User: What surface does this minibinder cover on its target, a STAS/SEC14 domain-containing protein from Colwellia?

Target sequence: MESHGNYKIELVRNVVHIYPSGGFNEQGVQQLNEEIVKIAPLKIAWALLAHPQDSAGLTPEAVDEIVKFFNYISTLNCVAVGIEVSSTWQGILEKSIVGNVNIPVYINNDLSSFEHLIMQKLDRAK

Starting binder: SEEIIEVFDEIIDNLENNFDIDFVMKKGFYLSGILNDPKFSDVQSKLEEAFEKYDEKAEKDEEIKEKFKEKLIELRDEAKEILNQ

The predicted pose of the binder on its target:
């Protein structure tokens, strides 16, 4: 199966920022996850922050892959994840992810509602 | 392109036959993502409006489910028309 989805990724201090766009299948998420692990500062506390561009969506299988990944990076010093997503889709992502992942996952269409919480987690883990 | 129509049809079939709101919402989320080309921006916006308007209500009300289905068919036909241009 061919991977689907486009993304940009950057590391700013100890926060990995991803900018996904388009539709992601399981393989597209796996490819993005590999790139996150390559760039992340795995030896110190870090966080992941997703900023979907225009629109980004996930197959059901891709959502399952994301849950597995968040639990994996929690063992690699990731202390929090933020997902900036439209209010239309927030509920289904919360239902699929929250309660199934061992670190805080903040999901909201407004970055300012959770960005400080991520920074607080990073500060406390120093 | 062909995947856009296929995903629309998957959602519509689920609404008709074995309605599963979790499946519909997840497939709708994916569909919104693959409609990200600017030529589909109107269809994408209307799709999100439809999902926000009808979603959980369609689970409890057959008339609302039919309206949701009719809207999705309309949007699929709009997408199909765009693909043929």
């Amino acid at each position: 199966m061919e991977s689907h989805g486009n993304y940009k990724i950057e590391l700013v201090r100890n926060v990995v920022h991803i900018y996904p766009s388009g539709g992601f299948n399981e393989q597209g998420v796996q490819q993005l996850n590999e790139e996150i692990v390559k760039i992340a500062p795995l030896k110190i506390a870090w966080a992941l922050l997703a900023h979907p561009q225009d629109s980004a969506g996930l197959t059901p299988e891709a959502v399952d892959e994301i849950v597995k990944f968040f639990n994996y990076i929690s063992t690699l010093n990731c202390v929090a994840v933020g997902i900036e997503v439209s209010s239309t889709w927030q509920g289904i992502l919360e239902k699929s992810i929250v309660g199934n992942v061992n670190i805080p996952v903040y999901i909201n269409n407004d970055l300012s509602s959770f960005e400080h919480l991520i920074m607080q987690k990073l500060d406390r883990a120093k | 392109s062909e995947e856009i129509i296929e995903v629309f049809d998957e959602i519509i079939d689920n609404l008709e036959n074995n309605f599963d709101i979790d499946f519909v919402m997840k497939k709708g989320f994916y569909l919104s993502g693959i409609l990200n080309d600017p030529k589909f921006s109107d269809v994408q916006s209307k799709l999100e409006e439809a999902f926000e308007k009808y979603d959980e209500k369609a689970e409890k009300d057959e008339e609302i489910k039919e309206k949701f289905k009719e809207k999705l068919i309309e949007l699929r036909d709009e997408a199909k028309e765009i693909l043929n241009q």

Reply: It covers the target's loops around Gly23 and from Ser55 to Thr59, along with neighbouring helices bearing Pro60, Trp89, Ile92 and Lys95. The binder meets this surface with its second and third helices. All structures and binding outcomes here are predictions, with no measured affinities behind them.

User: What does p.Tyr30Phe/p.Asn36Asp do to the binder?

Reply: It is predicted to impair binding, so the starting design remains the current lead. In helix 2, Tyr30 lies against target Gly23, Phe24, Leu58 and Thr59, whereas Phe, lacking the hydroxyl, keeps only Leu58 and Thr59. Loop residue 36 makes little contact either way, but binder Ser32 loses its hydrogen bonds to target Ser55. Either substitution could be responsible.

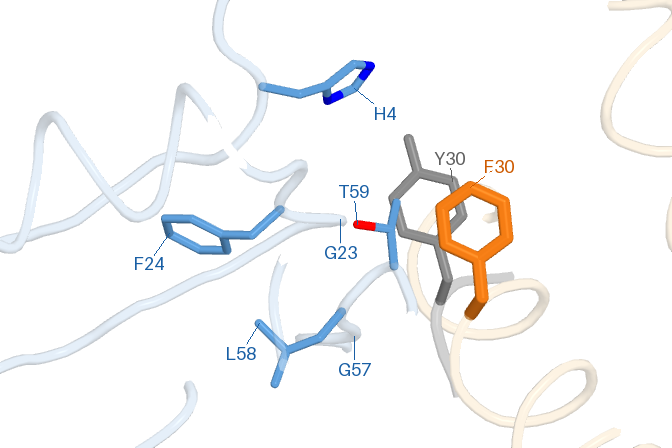
The p.Tyr30Phe site by target Gly23, Phe24, Leu58 and Thr59, with the old side chain gray, the new one orange and target residues blue. Dashes in these pictures mark polar contacts in a single prediction; the description keeps to bonds found in a majority of the models.

User: And p.Ser32Gly/p.Glu52Gly?

Reply: Predicted binding is essentially unchanged, and neither substitution is kept. Gly32, in helix 2, gives up serine's hydrogen bonds to target Ser55 and its contact with Trp89. Binder Gly33, however, gains backbone hydrogen bonds to target Gly23 and Ser55, which may compensate. Position 52, in helix 3, only grazes the target before and after.

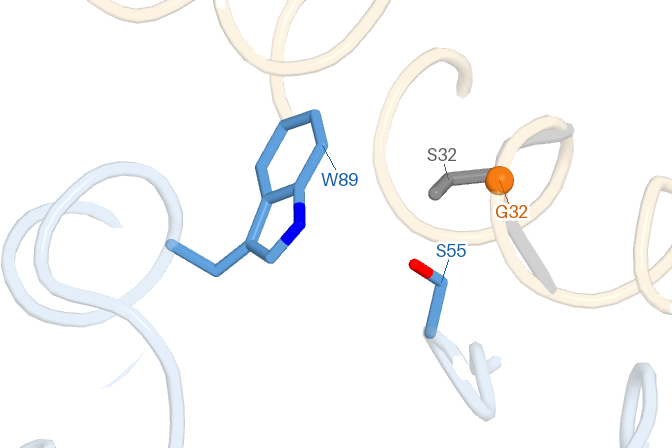
The p.Ser32Gly site with target Ser55 and Trp89.

User: How does p.Phe29Ala/p.Ser32Asp fare?

Reply: This mutant is predicted to impair binding severely, and no reliable complex emerges. Phe29, in helix 2, normally nestles among target Ala56, Gly57, Leu58, Val85, Trp89 and Leu93. Alanine would leave that largely hydrophobic pocket unfilled, while Asp32 would bring a negative charge near target Asp54. Both are plausible causes.

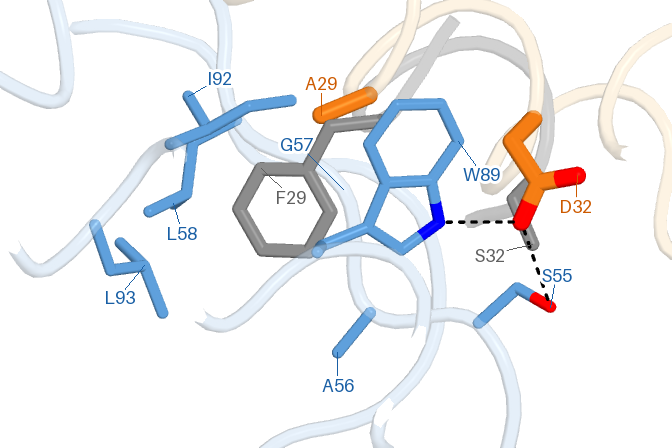
The p.Phe29Ala/p.Ser32Asp sites with target Ser55, Leu58, Trp89 and Leu93.

User: What about p.Lys26Leu/p.Ser32His?

Reply: The pair is predicted to improve binding greatly and becomes the current lead. Leu26, in helix 2, touches target Pro60 and Ile92 just as lysine does, but an uncharged, greasy side chain probably suits them better. His32 stays against target Trp89 while losing the Ser55 hydrogen bonds. Binder Asp22 also settles against target Ile92 and Lys95, and binder Glu48 switches its hydrogen bond from target Trp89 to Ser86. Neither substitution can take sole credit.

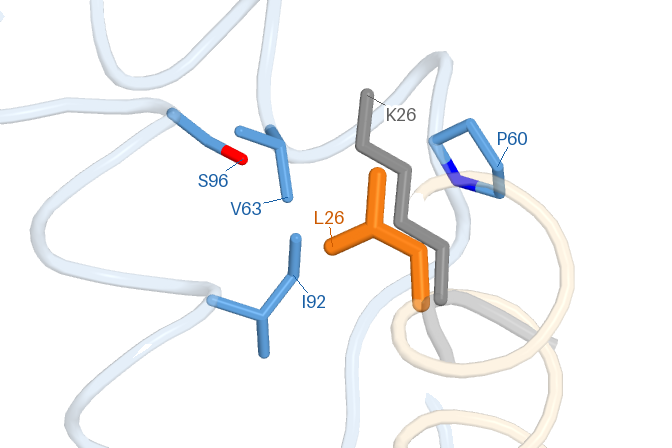
The p.Lys26Leu site with target Pro60, Val63, Ile92 and Ser96.

User: From there, what happens with p.Leu26Gln/p.Tyr30Gln/p.Gln44Glu?

Reply: Together they are predicted to impair binding, and the current lead stands. Gln26 adds a hydrogen bond to the backbone of target Leu58, and Glu44, in helix 3, makes closer contact with target Ser55. Yet Gln30 no longer reaches target Gly23 or Phe24, and binder Asp22, Lys27 and Phe29 lose some packing. The polar gains apparently do not repay the lost fit.

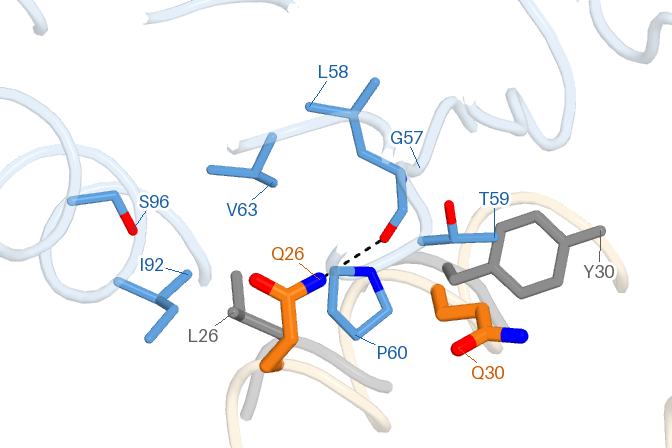
The p.Leu26Gln/p.Tyr30Gln sites with target Leu58, Thr59, Pro60 and Ile92.

User: And p.Asp22Gln/p.Leu26Phe?

Reply: This one is predicted to impair binding sharply and is dropped. Asp22, in helix 2, forms a salt bridge with target Lys95, but neutral glutamine holds no lasting contact. The larger Phe26 extends to target Val63, while binder Lys27 comes off target Pro60. Lost charge pairing, crowding or both may explain it.

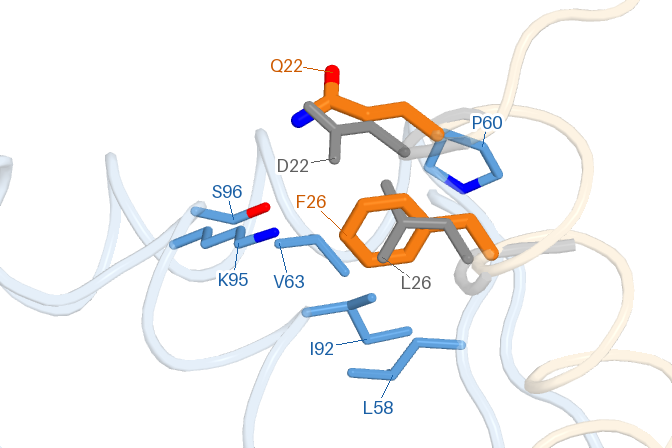
The p.Asp22Gln/p.Leu26Phe sites with target Pro60, Val63, Ile92 and Lys95.

User: What follows from p.Phe29Met/p.Ile34Pro?

Reply: The mutant is predicted to impair binding heavily, with no dependable placement on the target. Methionine replaces a rigid ring with a flexible chain in the pocket by target Leu58 and Trp89. Ile34 only brushes target Gly22 and Gly23, but proline there could distort helix 2. Neither is retained.

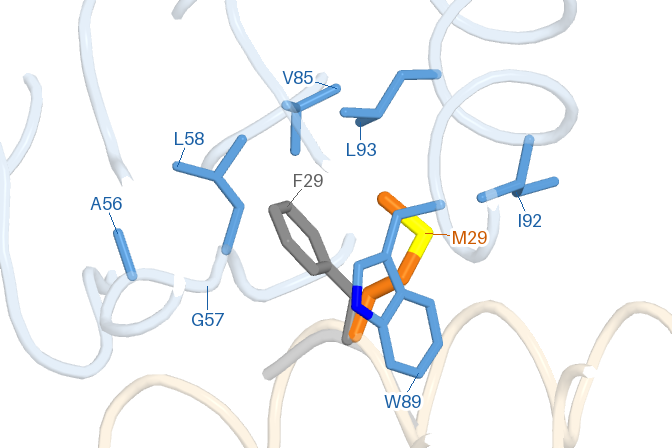
The p.Phe29Met variant laid onto the earlier design's pose, with target Leu58, Val85, Trp89 and Leu93.

User: How about p.Asp22Ala/p.Phe51Tyr?

Reply: These are predicted to impair binding greatly, leaving the binding position uncertain and the current lead in place. Alanine cannot make the salt bridge to target Lys95. Phe51, in helix 3, rests on target Trp89, where an added hydroxyl might fit poorly. Their effects cannot be separated.

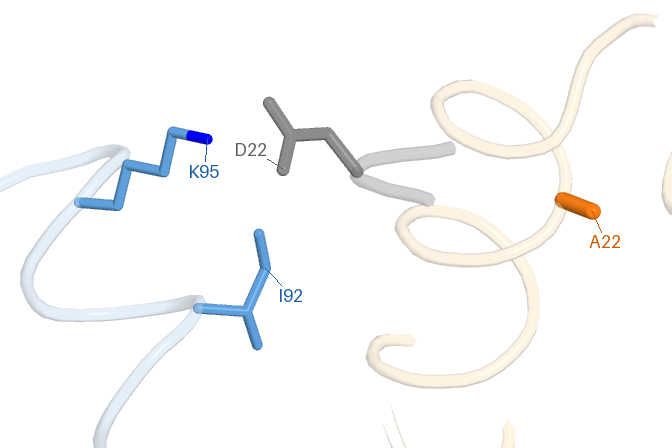
The p.Asp22Ala variant laid onto the earlier design's pose, with target Ile92 and Lys95.

User: What does p.Glu2His/p.Ile34Leu do?

Reply: It is predicted to improve binding, making this the current lead. Position 2, near the binder's N terminus, has no stable target contact, and Leu34 skims target Gly22 and Gly23 much as isoleucine does. The gains lie nearby: binder Gly33 forms a backbone hydrogen bond with target Gly23, and binder Asn36 bonds to the backbone of target Ser55. Leucine, more comfortable in helices, may help position this stretch, though the contacts do not establish that.

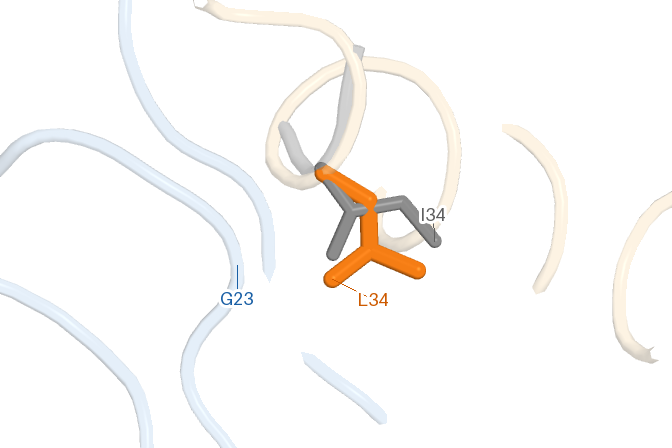
The p.Ile34Leu site with target Gly23.

User: And p.Phe23Gln/p.Glu52Asp/p.Lys65Arg?

Reply: All three are carried into the current lead, since together they are predicted to improve binding. Gln23, in helix 2, touches target Pro60, which phenylalanine does not steadily reach. The shorter Asp52 preserves glutamate's charge and its contact with target Thr88, while position 65, in helix 4, stays off the interface. The Pro60 contact may help, but nothing isolates it.

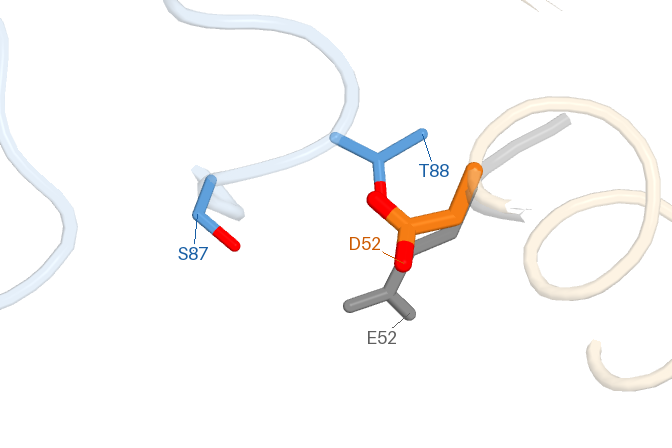
The p.Glu52Asp site with target Ser87 and Thr88.

User: What is the effect of p.Glu3Phe/p.Tyr30Phe/p.Asn36Arg?

Reply: The combination is predicted to impair binding and is set aside. Phe3, in helix 1, gains packing against target His4, and Phe30 keeps tyrosine's partners this time. Arg36, though, trades asparagine's hydrogen bond to target Ser55 for contact with target Gly22, and the bond from binder Gly33 to target Gly23 disappears. A looser hold on these loops is a likely cost.

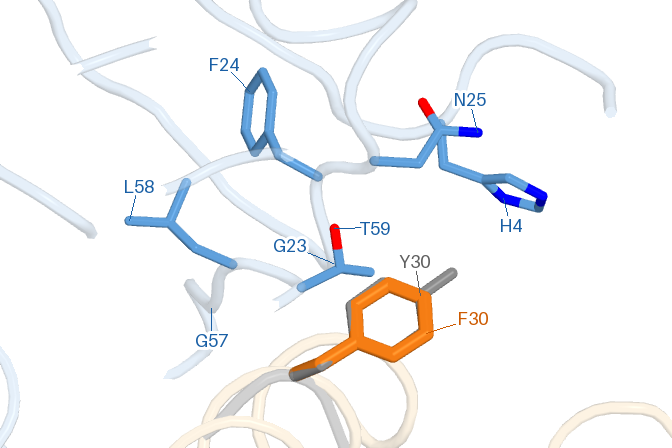
The p.Tyr30Phe site with target Gly23, Phe24, Leu58 and Thr59.

User: What about p.Leu26Phe/p.Phe29Met?

Reply: This pairing is predicted to impair binding substantially, so the current lead holds. Met29 retains target Leu58, Trp89 and Leu93 but misses Ala56, Gly57 and Val85, suggesting an incompletely filled pocket. Phe26 again reaches target Val63 as binder Lys27 leaves target Pro60. Binder Gly33 also loses its backbone bond.

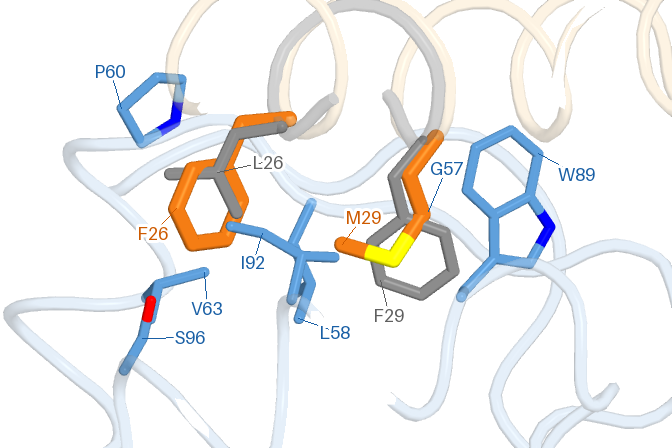
The p.Leu26Phe/p.Phe29Met sites with target Leu58, Pro60, Val63 and Trp89.

User: And p.Gly28Leu/p.Tyr30Met/p.Gly33Tyr?

Reply: The mutant is predicted to impair binding drastically, yields no trustworthy complex and is discarded. In helix 2, Gly28 sits near target Trp89 and Gly33 lies backbone to backbone with target Gly23, so bulky replacements may not fit. Met30 also removes the ring that spans target Phe24 and Leu58.

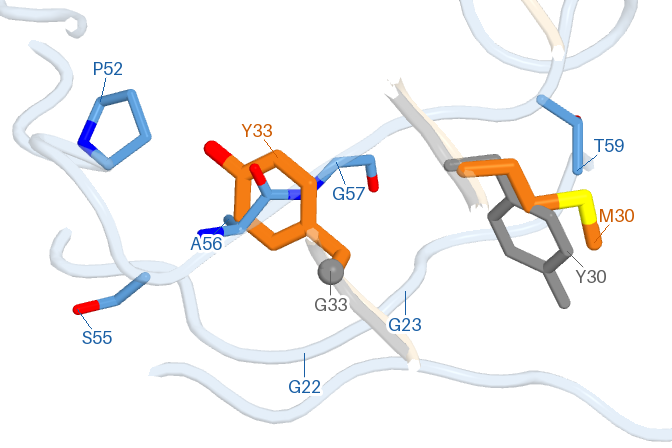
The p.Tyr30Met/p.Gly33Tyr variant laid onto the earlier design's pose, with target Gly22, Gly23, Ser55 and Thr59.

User: How does p.Leu26Glu/p.Tyr30Phe come out?

Reply: It is predicted to impair binding markedly and is not adopted. Both residues keep their partners, so their contacts alone do not explain the drop. Glu26 puts a charge against nonpolar target Pro60 and Ile92, which is probably costly, and Phe30 lacks the hydroxyl. Nearby, binder Asp22 loses packing on target Lys95, and binder Lys27 on target Pro60.

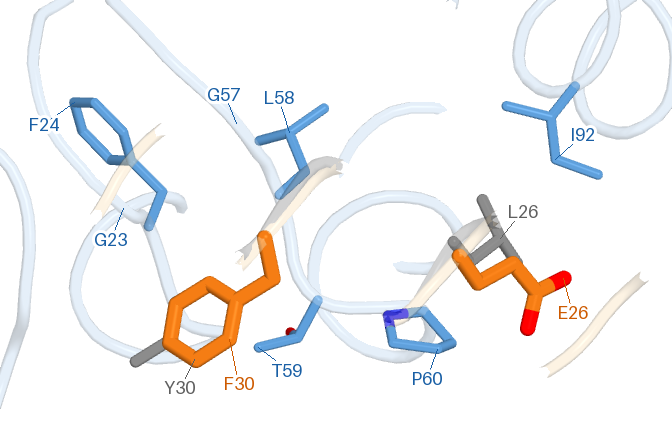
The p.Leu26Glu/p.Tyr30Phe sites with target Phe24, Leu58, Pro60 and Ile92.

User: What happens with p.Glu3Arg/p.His32Ile?

Reply: These are predicted to impair binding strongly, leaving the current lead unchanged. Arg3 gains a salt bridge to target Glu61. However, His32 by now hydrogen bonds to target Asp54, which isoleucine cannot do; it lies against target Gly57 and Trp89 instead. The binder shifts, and its Asp22 and Leu26 lose packing. Either substitution might drive that movement.

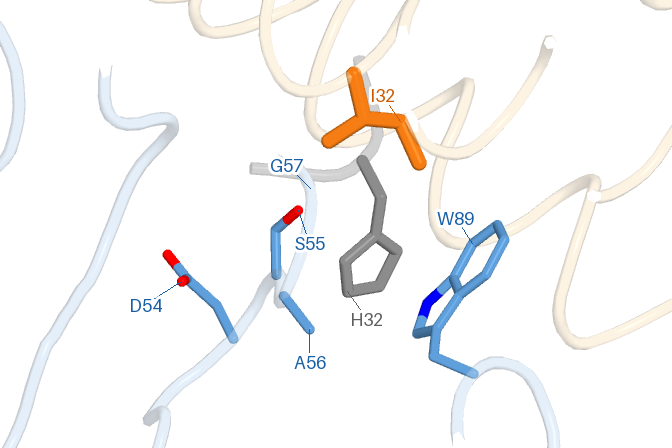
The p.His32Ile site with target Asp54, Gly57 and Trp89.

User: And p.Leu26Arg/p.His32Arg/p.Phe51Ala?

Reply: No convincing bound arrangement appears, and the set is predicted to impair binding severely, so it is dropped. Arg26 would bring charge to target Pro60 and Ile92, Arg32 may be too long for the space by target Asp54, and Ala51 removes a ring from target Trp89. Any of these could contribute.

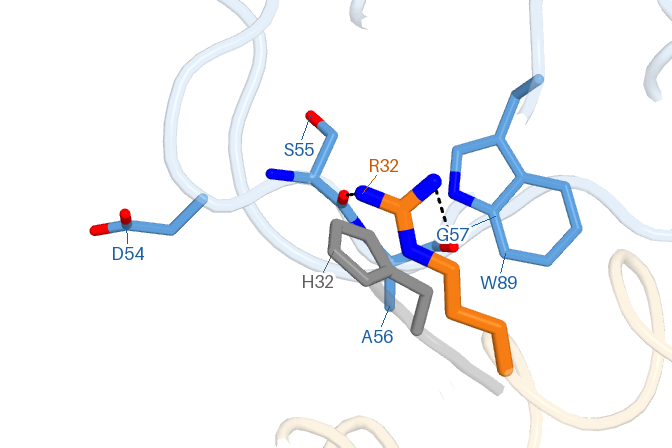
The p.His32Arg site with target Asp54, Ser55 and Trp89.

User: What does p.Glu3Trp/p.Gly33Ala/p.Glu48Lys do?

Reply: It is predicted to impair binding, and the current lead stays. Lys48, in helix 3, replaces a like-charge approach to target Asp54 with a salt bridge, though it loses glutamate's hydrogen bond to target Thr88. Trp3 hardly engages the target. Ala33 presses on target Gly22, Ser55 and Ala56 without the backbone bond to Gly23, and binder Met25 leaves target Trp89. Even a methyl at 33 may be too much, possibly masking a benefit from Lys48.

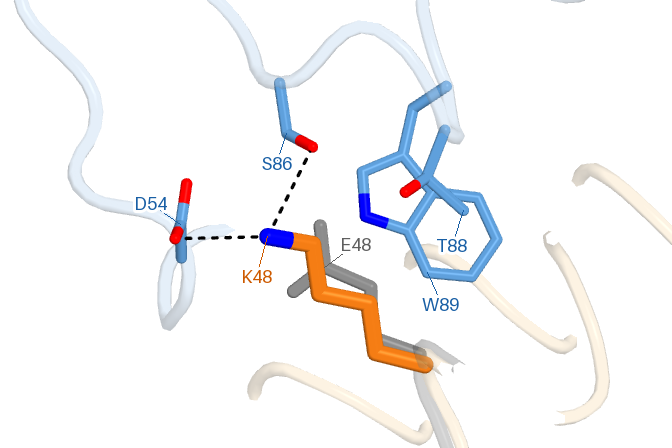
The p.Glu48Lys site with target Asp54, Ser86, Thr88 and Trp89.

User: Which design is best overall?

Reply: It is the current lead, carrying p.Glu2His/p.Phe23Gln/p.Lys26Leu/p.Ser32His/p.Ile34Leu/p.Glu52Asp/p.Lys65Arg. It is predicted to improve binding greatly over the start, and its interface is modelled with confidence.

Final binder: SHEIIEVFDEIIDNLENNFDIDQVMLKGFYLHGLLNDPKFSDVQSKLEEAFDKYDEKAEKDEEIREKFKEKLIELRDEAKEILNQ

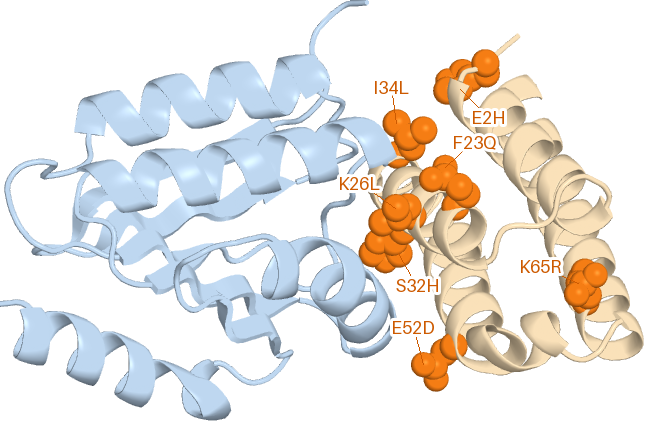
The whole final complex, with the target pale blue, the binder pale orange and side chains that differ from the start as orange spheres.

User: So what does this target want from a binder?

Reply: The predictions favor a hydrophobic centre with well-placed polar edges, although every mutant combines substitutions, so individual preferences are inferences. At the centre, binder Phe29 fills the pocket by target Leu58, Val85, Trp89 and Leu93. Binder Leu26 covers target Pro60 and Ile92, binder Met25 and Phe51 flank target Trp89, and binder Tyr30 spans the loops bearing target Phe24 and Thr59.

At the edges, they favor an acidic binder residue at 22 for target Lys95, histidine at 32 for target Asp54, glycine at 33 for a close approach to target Gly23, and asparagine at 36 for the backbone of target Ser55. Binder Gln23 adds contact with target Pro60, while binder Glu48 and Asp52 meet target Thr88.

The changes to avoid, on these predictions, are replacing the rings at binder positions 29 and 30, putting charged, polar or aromatic side chains at 26, neutralizing 22, and adding bulk at 33 or proline at 34. A new salt bridge or hydrogen bond is not expected to help when it comes with a poorer fit elsewhere.